The target is a YlxR domain-containing protein from Actinomycetes.

Target sequence: MRTCVGCRQCRPAAELVRLVADTGVNPPVVVIDHRKTMSGRGAWLHPDPECLGLAVQRKAFVRAFRIGGLTVDSDLLMREIESVATQRGRHKPATEEQVAEDMSTP

Starting nanobody (VHH), numbered sequentially along the chain: EVQLVESGGGVVQPGGSLRLSCAASGFTLSDYSVYWYRQAAGIERELIASISTDDDIRYVDSVKGRFTISRDNSENTMYLQMNSLRAEDTGLYYCAALRISGGGGSFSFYWGQGTLVTVSS

Predicted structure:
């Protein structure tokens, strides 16, 4: 169970995306950790436009990561969040080799 | 005063069509990302379609090919054309609009009140 930094509801981690600060660039930037494997402190968020907007408004990432100069590119993050939100009803891309089945993992 | 007002919901048979409208007042819709959500009984509200400010359009798979989101900036209105309706499409449909400035200096998110779509045999 994790708390969404936007709406503050506690939800299973599988329903949320993990965000981390990428300190390998200058200035540091908030990125989505799609595979949930990046090191460092994480923040969790519903993949939903409203939750991202609330988190940005509340400066939730700045508070969560405590890193000076942290950059939050809200336009880029919003596009990524919209992509994740719509992937929940996954759409098969235009014709390509039938890939190993198992498309979606719940 | 800022408002989003949905209309066009109703009762329709499976295979039928409906067109939902969402009229914006108090703000310029073309400056916003726009969304349709739906909420069926016992299920959390889900995002089903979006248009970004740069006109990128996305759909969940369950509606892709059947639903079309659009907007008419001259009418300050967005639409959801729903074709080939199924019983599982029954629910409350909400429009929403969002704008955030870079860095989060300003944030606006507006919801409509919802319009009911019932697909019944």
């Amino acid at each position: 169970m994790r708390t969404c930094v936007g709406c503050r509801q506690c939800r299973p981690a599988a329903e949320l995306v993990r965000l981390v600060a990428d300190t390998g660039v200058n200035p540091p930037v908030v990125v989505i950790d799609h595979r949930k494997t990046m090191s460092g402190r994480g923040a969790w968020l519903h993949p939903d436009p409203e939750c991202l907007g609330l988190a940005v408004q509340r400066k939730a990432f700045v508070r969560a990561f405590r890193i000076g100069g942290l950059t939050v590119d809200s336009d880029l993050l919003m596009r990524e969040i919209e992509s994740v939100a719509t992937q929940r009803g996954r759409h098969k891309p235009a014709t390509e080799e039938q890939v190993a089945e198992d498309m979606s993992t719940p | 005063e800022v408002q989003l007002v949905e209309s066009g919901g109703g009762v329709v048979q499976p295979g039928g069509s409906l067109r939902l409208s969402c009229a914006a007042s108090g703000f310029t819709l073309s400056d916003y990302s726009v969304y349709w959500y739906r909420q069926a009984a016992g299920i959390e509200r889900e995002l089903i379609a979006s248009i970004s400010t740069d006109d990128d359009i996305r759909y969940v798979d369950s509606v892709k090919g059947r639903f079309t989101i659009s907007r008419d900036n001259s009418e300050n209105t967005m639409y959801l054309q729903m074709n080939s309706l199924r019983a599982e499409d029954t629910g409350l449909y909400y429009c929403a609009a969002l704008r955030i400035s870079g860095g989060g200096g300003s944030f606006s998110f507006y919801w409509g009140q919802g319009t009911l779509v019932t697909v019944s045999s």

All structures and binding outcomes described here are computed predictions, and none has been measured.

The first step changes Y to M at position 35, S to F at position 52 and F to R at position 109, and the variant greatly underperforms the starting nanobody in silico. Originally, Y35 in CDR1 rests against target P49 and hydrogen-bonds to target E82, S52 in CDR2 grazes E82, and F109 in CDR3 lies against target E50. The variant cannot be placed reliably on the target. Methionine lacks the tyrosine hydroxyl, which may matter, but the substitutions cannot be separated. The starting design remains the parent, the best design so far on which each step builds.

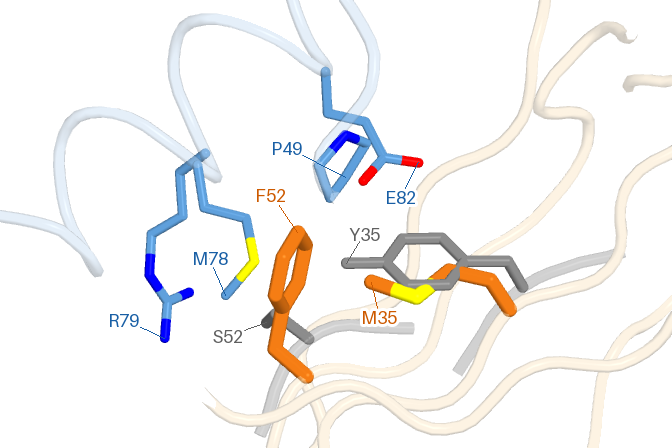
Y to M at position 35 and S to F at position 52 near target P49 and E82, with old side chains gray, new ones orange and target residues blue. Dashes in these pictures mark polar contacts in a single prediction; only those that persist from model to model count as bonds in the text.

Step 2 combines S to T at position 33, F to Y at position 107 and F to L at position 109, giving a much poorer predicted binder. In the parent, S33 in CDR1 only brushes target E82, while F107 in CDR3 covers G53, L54 and Q57 on a target helix. Although the substitutions look conservative, no dependable binding mode emerges, so the contacts cannot identify the cause.

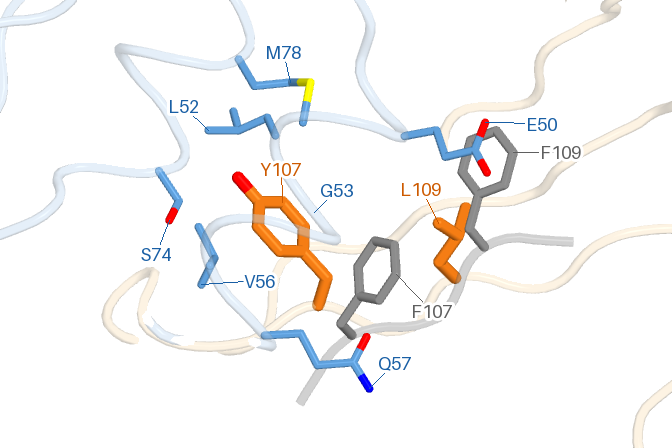
F to Y at position 107 and F to L at position 109, with target E50, G53 and Q57.

In step 3, CDR3 receives G to T at position 102, G to I at position 104 and F to E at position 107. The set is predicted to be strongly deleterious, and the complex becomes uncertain. The parent's glycines skim the target, G102 at S74 and G104 at V56 and Q57. Branched residues may restrict this flexible loop, and glutamate would replace an aromatic contact with a negative charge near target E50.

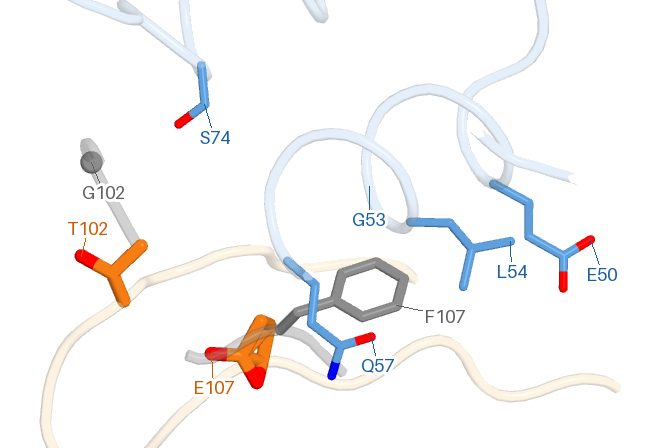
F to E at position 107 and G to T at position 102, overlaid on the parent's pose beside target E50, G53, Q57 and S74.

Changing S to R at position 30 in step 4 is predicted to be neutral. The modelled binder shifts on the target, but neither side chain at this CDR1 position makes a persistent contact, which probably explains why the added size and charge matter little. The substitution is not kept.

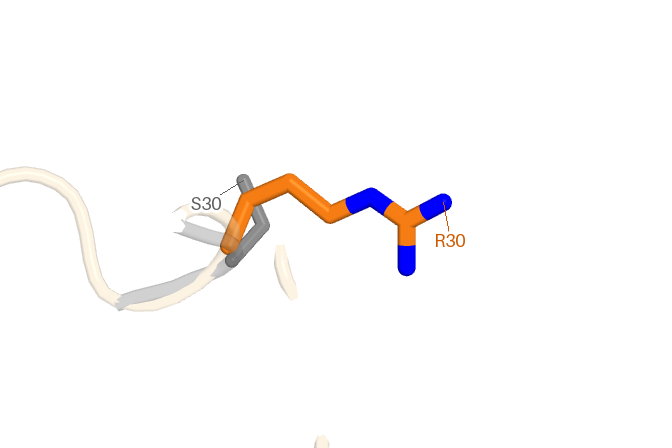
S to R at position 30, with the parent overlaid on the new pose and no target residue close enough to draw.

Step 5 introduces Y to H at position 59, G to L at position 102 and F to Q at position 107. This variant underperforms badly in silico and has no well-defined placement. In the parent, Y59 in CDR2 and G102 make only marginal contact with target T86 and S74, respectively. Losing the F107 ring from the target helix is therefore a plausible cause, though it is not isolated.

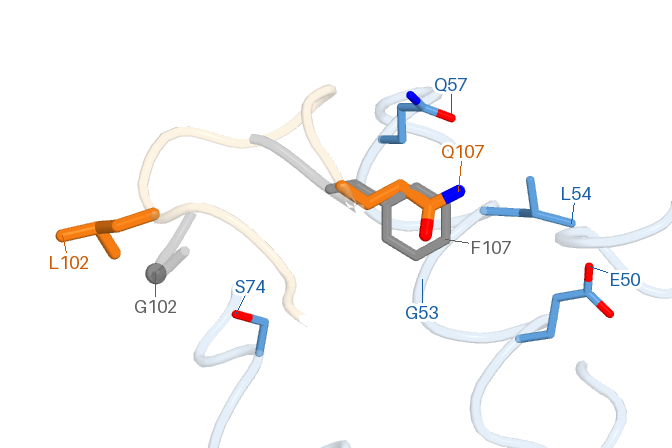
F to Q at position 107 and G to L at position 102, overlaid on the parent's pose near target G53, L54, Q57 and S74.

A single substitution, L to F at position 98, makes step 6 a far poorer predicted binder. L98 in CDR3 fits against the nonpolar target residues P49 and M78, whereas the phenylalanine variant cannot be positioned with confidence. Both side chains are hydrophobic, so the larger, rigid ring may simply be a poor fit.

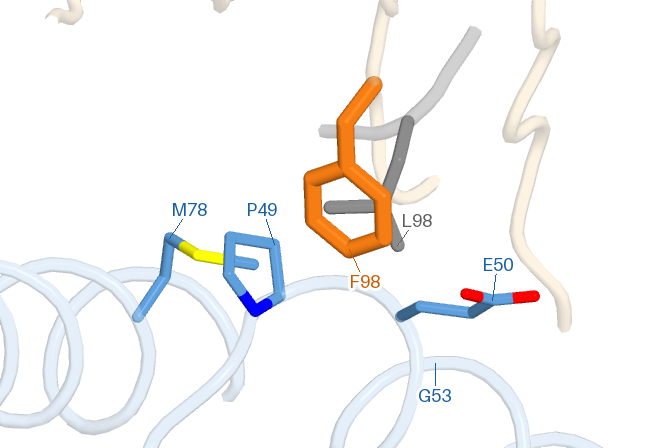
L to F at position 98, with target P49, E50, G53 and M78.

Step 7 changes Y to K at position 35 and is predicted to be severely deleterious. Lysine could in principle pair with target E82, yet no credible complex results. Tyrosine offers both a flat surface for target P49 and a hydrogen bond to E82, a combination that a flexible charged chain apparently cannot replace.

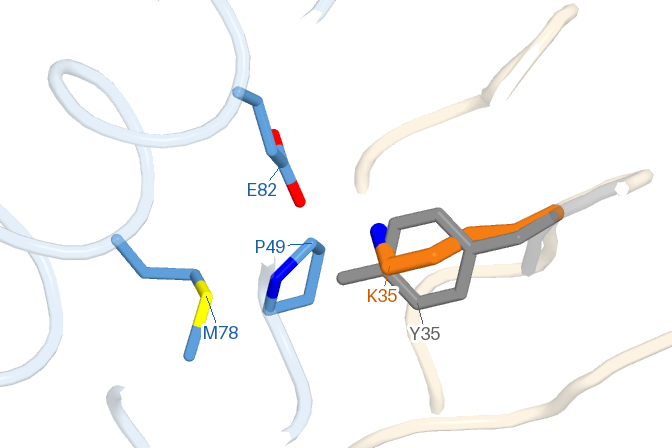
Y to K at position 35, overlaid on the parent's pose with target P49, M78 and E82.

With S to N at position 33, L to F at position 98 and S to T at position 101, step 8 markedly underperforms the parent in silico. Its binding mode is unresolved. The parent's S33 is peripheral and S101 has no lasting target contact, so the phenylalanine, already unfavorable alone, could account for the result. The other substitutions do not rescue it.

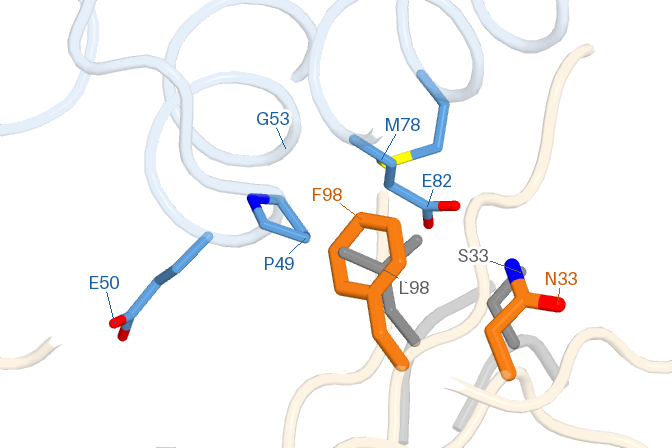
L to F at position 98 and S to N at position 33, with target P49, M78 and E82.

Step 9 changes F to H at position 109, and the variant greatly outperforms the parent in silico. Phenylalanine only lies against target E50, while histidine keeps that contact and adds a hydrogen bond. A ring that can donate a hydrogen bond probably suits the carboxylate better than a purely nonpolar one. The binder also shifts: its L98 trades target M78 for E50, and its I100 gains target L52 and V56. Some of the benefit may come from this reseating of CDR3. The variant becomes the parent.

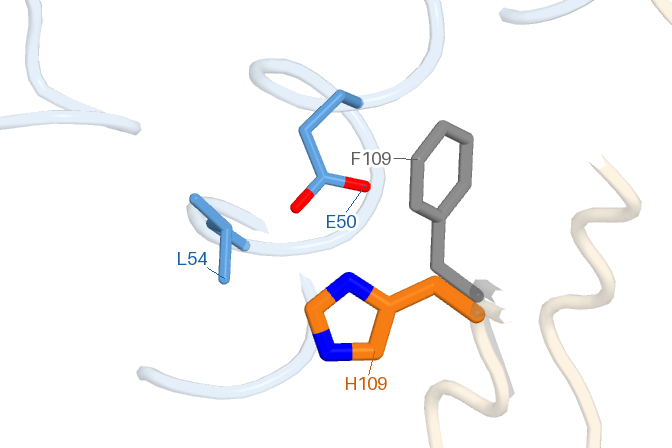
F to H at position 109, with target E50 and L54.

Step 10 adds I to F at position 100, G to D at position 105 and S to T at position 106, all in CDR3, and yields a better predicted binder. F100 meets the same target residues as isoleucine, namely L52, G53, V56, S74 and M78, and may fill this largely nonpolar patch more completely. Position 105 exchanges a glancing contact with target Q57 for one with K59, and position 106 still has no steady partner.

Elsewhere, framework E44 gains a hydrogen bond to target H46, framework R45 forms a salt bridge with target D48, and binder G104 makes a backbone hydrogen bond with target S74. Binder F107 meanwhile loses target L54 and Q57. No single substitution can be credited, and all three pass into the new parent.

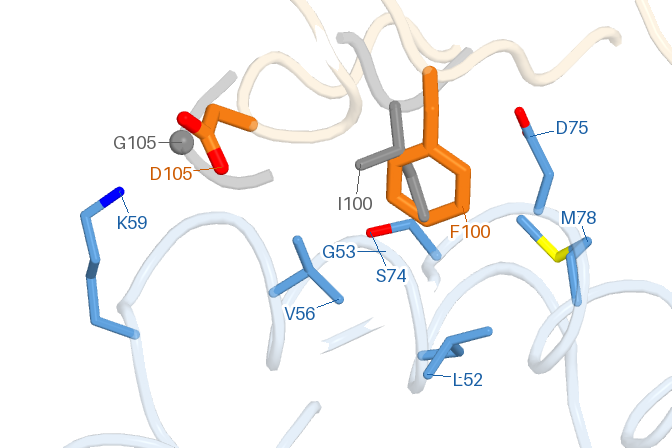
I to F at position 100 and G to D at position 105, with target L52, V56, K59, S74 and M78.

Reverting H to F at position 109 in step 11 is predicted to be strongly deleterious. The ring still meets target E50, but the hydrogen bond disappears. Binder L98 regains target M78, and binder F107 regains L54 and Q57, while framework E44, R45 and L47 lose their contacts with target H46, D48 and A85, respectively. Histidine thus appears to matter both locally and for how the framework sits, and it is retained.

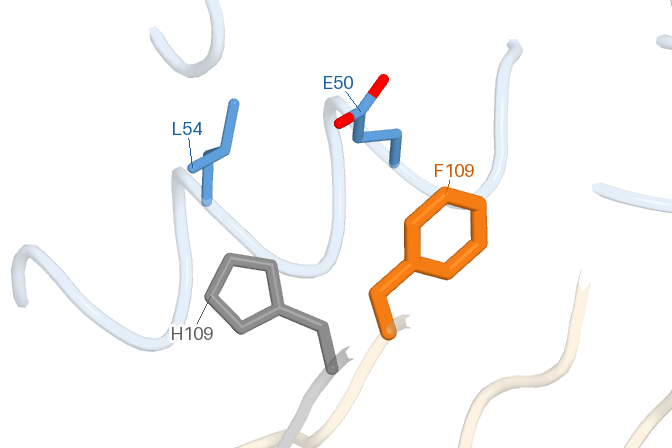
H to F at position 109, with target E50 and L54.

Step 12 alters CDR2 through S to R at position 50, S to Y at position 52 and R to H at position 58. The result is a much poorer predicted binder. Where both serines only grazed target E82, R50 now forms a salt bridge with it and Y52 leans on target R79. However, H58 keeps none of the contacts that R58 made along the target helix at E82, S83 and T86. Losing the long arginine may outweigh the new interactions, although the larger residues could carry costs of their own.

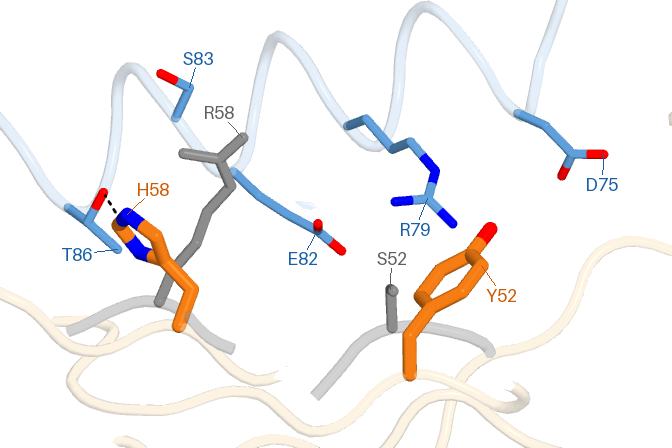
R to H at position 58 and S to Y at position 52, with target R79, E82, S83 and T86.

After F to R at position 100 in step 13, the design underperforms by a wide margin in silico and has no reliable bound arrangement. The target patch around L52, V56 and M78 accommodates both isoleucine and phenylalanine, so the likely difficulty is burying a charged group among nonpolar side chains.

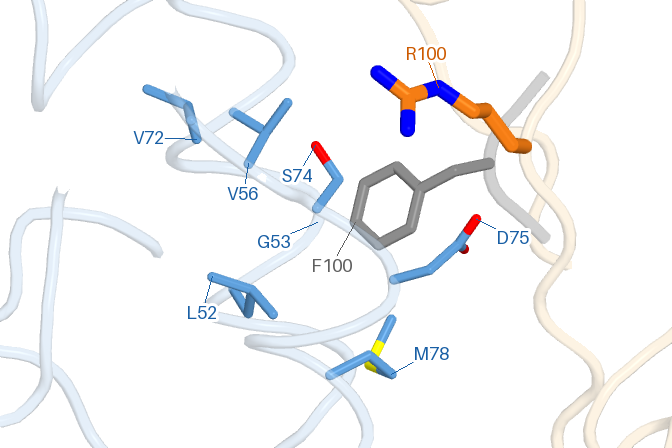
F to R at position 100, overlaid on the parent's pose with target L52, V56, S74 and M78.

Step 14 makes Y to H at position 59, F to Y at position 107 and H to K at position 109, which together are predicted to be highly deleterious. Position 59 stays at the fringe of target T86. Y107 hydrogen-bonds to target E50, keeps G53 and reaches Q57, and K109 replaces the histidine's ring contact and hydrogen bond with a salt bridge to E50. The framework contacts with target H46, D48 and A85 vanish, as in step 11. This parallel suggests that charge pairing cannot stand in for histidine, though the other substitutions may contribute.

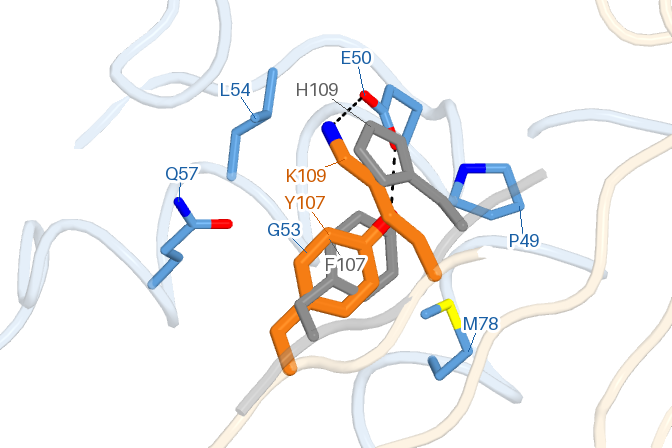
F to Y at position 107 and H to K at position 109, with target E50, G53 and Q57.

In step 15, S to Y at position 50, S to V at position 52 and F to Y at position 107 produce a far poorer predicted binder. Its position on the target is uncertain, leaving no new contacts to interpret. Bulkier replacements for the serines might crowd target E82, or the added hydroxyl might disturb the fit of F107 against target E50 and G53.

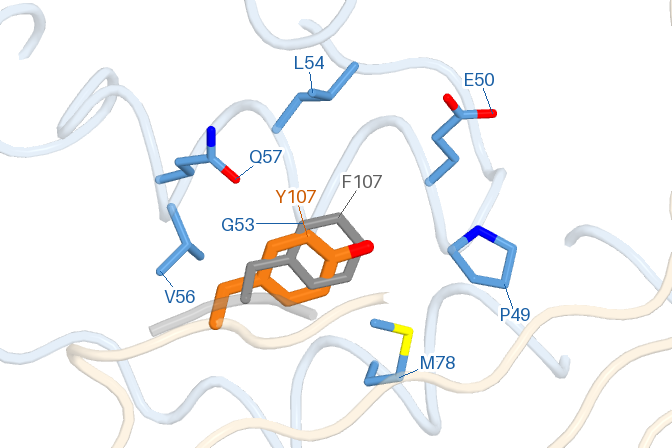
F to Y at position 107, with target E50, G53, L54 and Q57.

Step 16 combines S to K at position 33, L to M at position 98 and G to L at position 104, and substantially underperforms in silico. K33 turns a slight contact with target E82 into a salt bridge, and M98 preserves the contacts with target P49 and E50. L104, however, loses the backbone hydrogen bond to target S74 and merely skims it and V56. Binder F107 gains target Q57, and binder E44 loses its bond to target H46. The loop may need glycine's flexibility, but this is not tested alone.

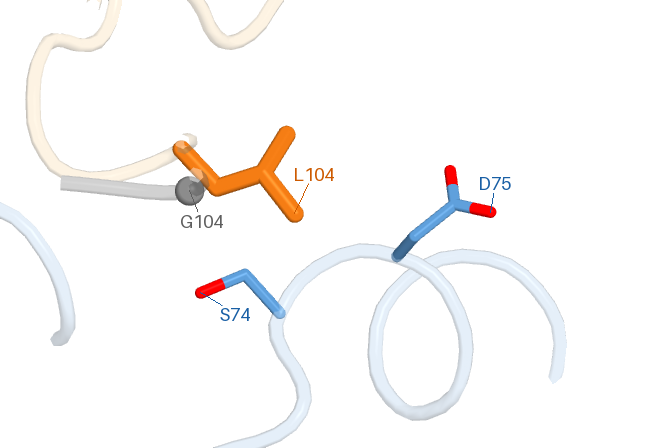
G to L at position 104, with target S74 and D75.

The best design overall comes from step 10 and carries I to F at position 100, G to D at position 105, S to T at position 106 and F to H at position 109. It is a far better predicted binder than the starting nanobody, and its interface is modelled with confidence.

Final sequence: EVQLVESGGGVVQPGGSLRLSCAASGFTLSDYSVYWYRQAAGIERELIASISTDDDIRYVDSVKGRFTISRDNSENTMYLQMNSLRAEDTGLYYCAALRFSGGGDTFSHYWGQGTLVTVSS

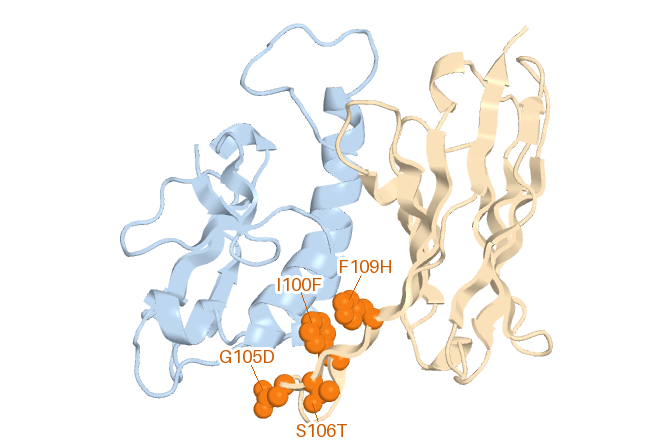
The final complex, with the target pale blue, the binder pale orange and side chains that differ from the start as orange spheres.

Against this target, the predictions favor a CDR3 that combines hydrogen bonding with a close nonpolar fit. The clearest preference is histidine at binder position 109, which joins framework W111 in bonding to target E50. Position 100 favors a hydrophobic side chain against target L52, V56 and M78, with phenylalanine in the best design. Leucine suits position 98 beside target P49, and tyrosine suits position 35 between target P49 and E82. Keeping binder F107, G104 and R58 also looks favorable, although that evidence comes from combined substitutions. The framework completes the modelled interface, with Y37 and R45 engaging target D48, E44 engaging target R11 and H46, and nonpolar L47 and V60 meeting target P49, A85 and T86.

The predictions disfavor lysine at position 35, arginine at position 100 and phenylalanine at positions 98 or 109. They also argue against pursuing salt bridges with target E50 or E82 at the expense of existing contacts, since each variant that makes this trade is a much poorer predicted binder.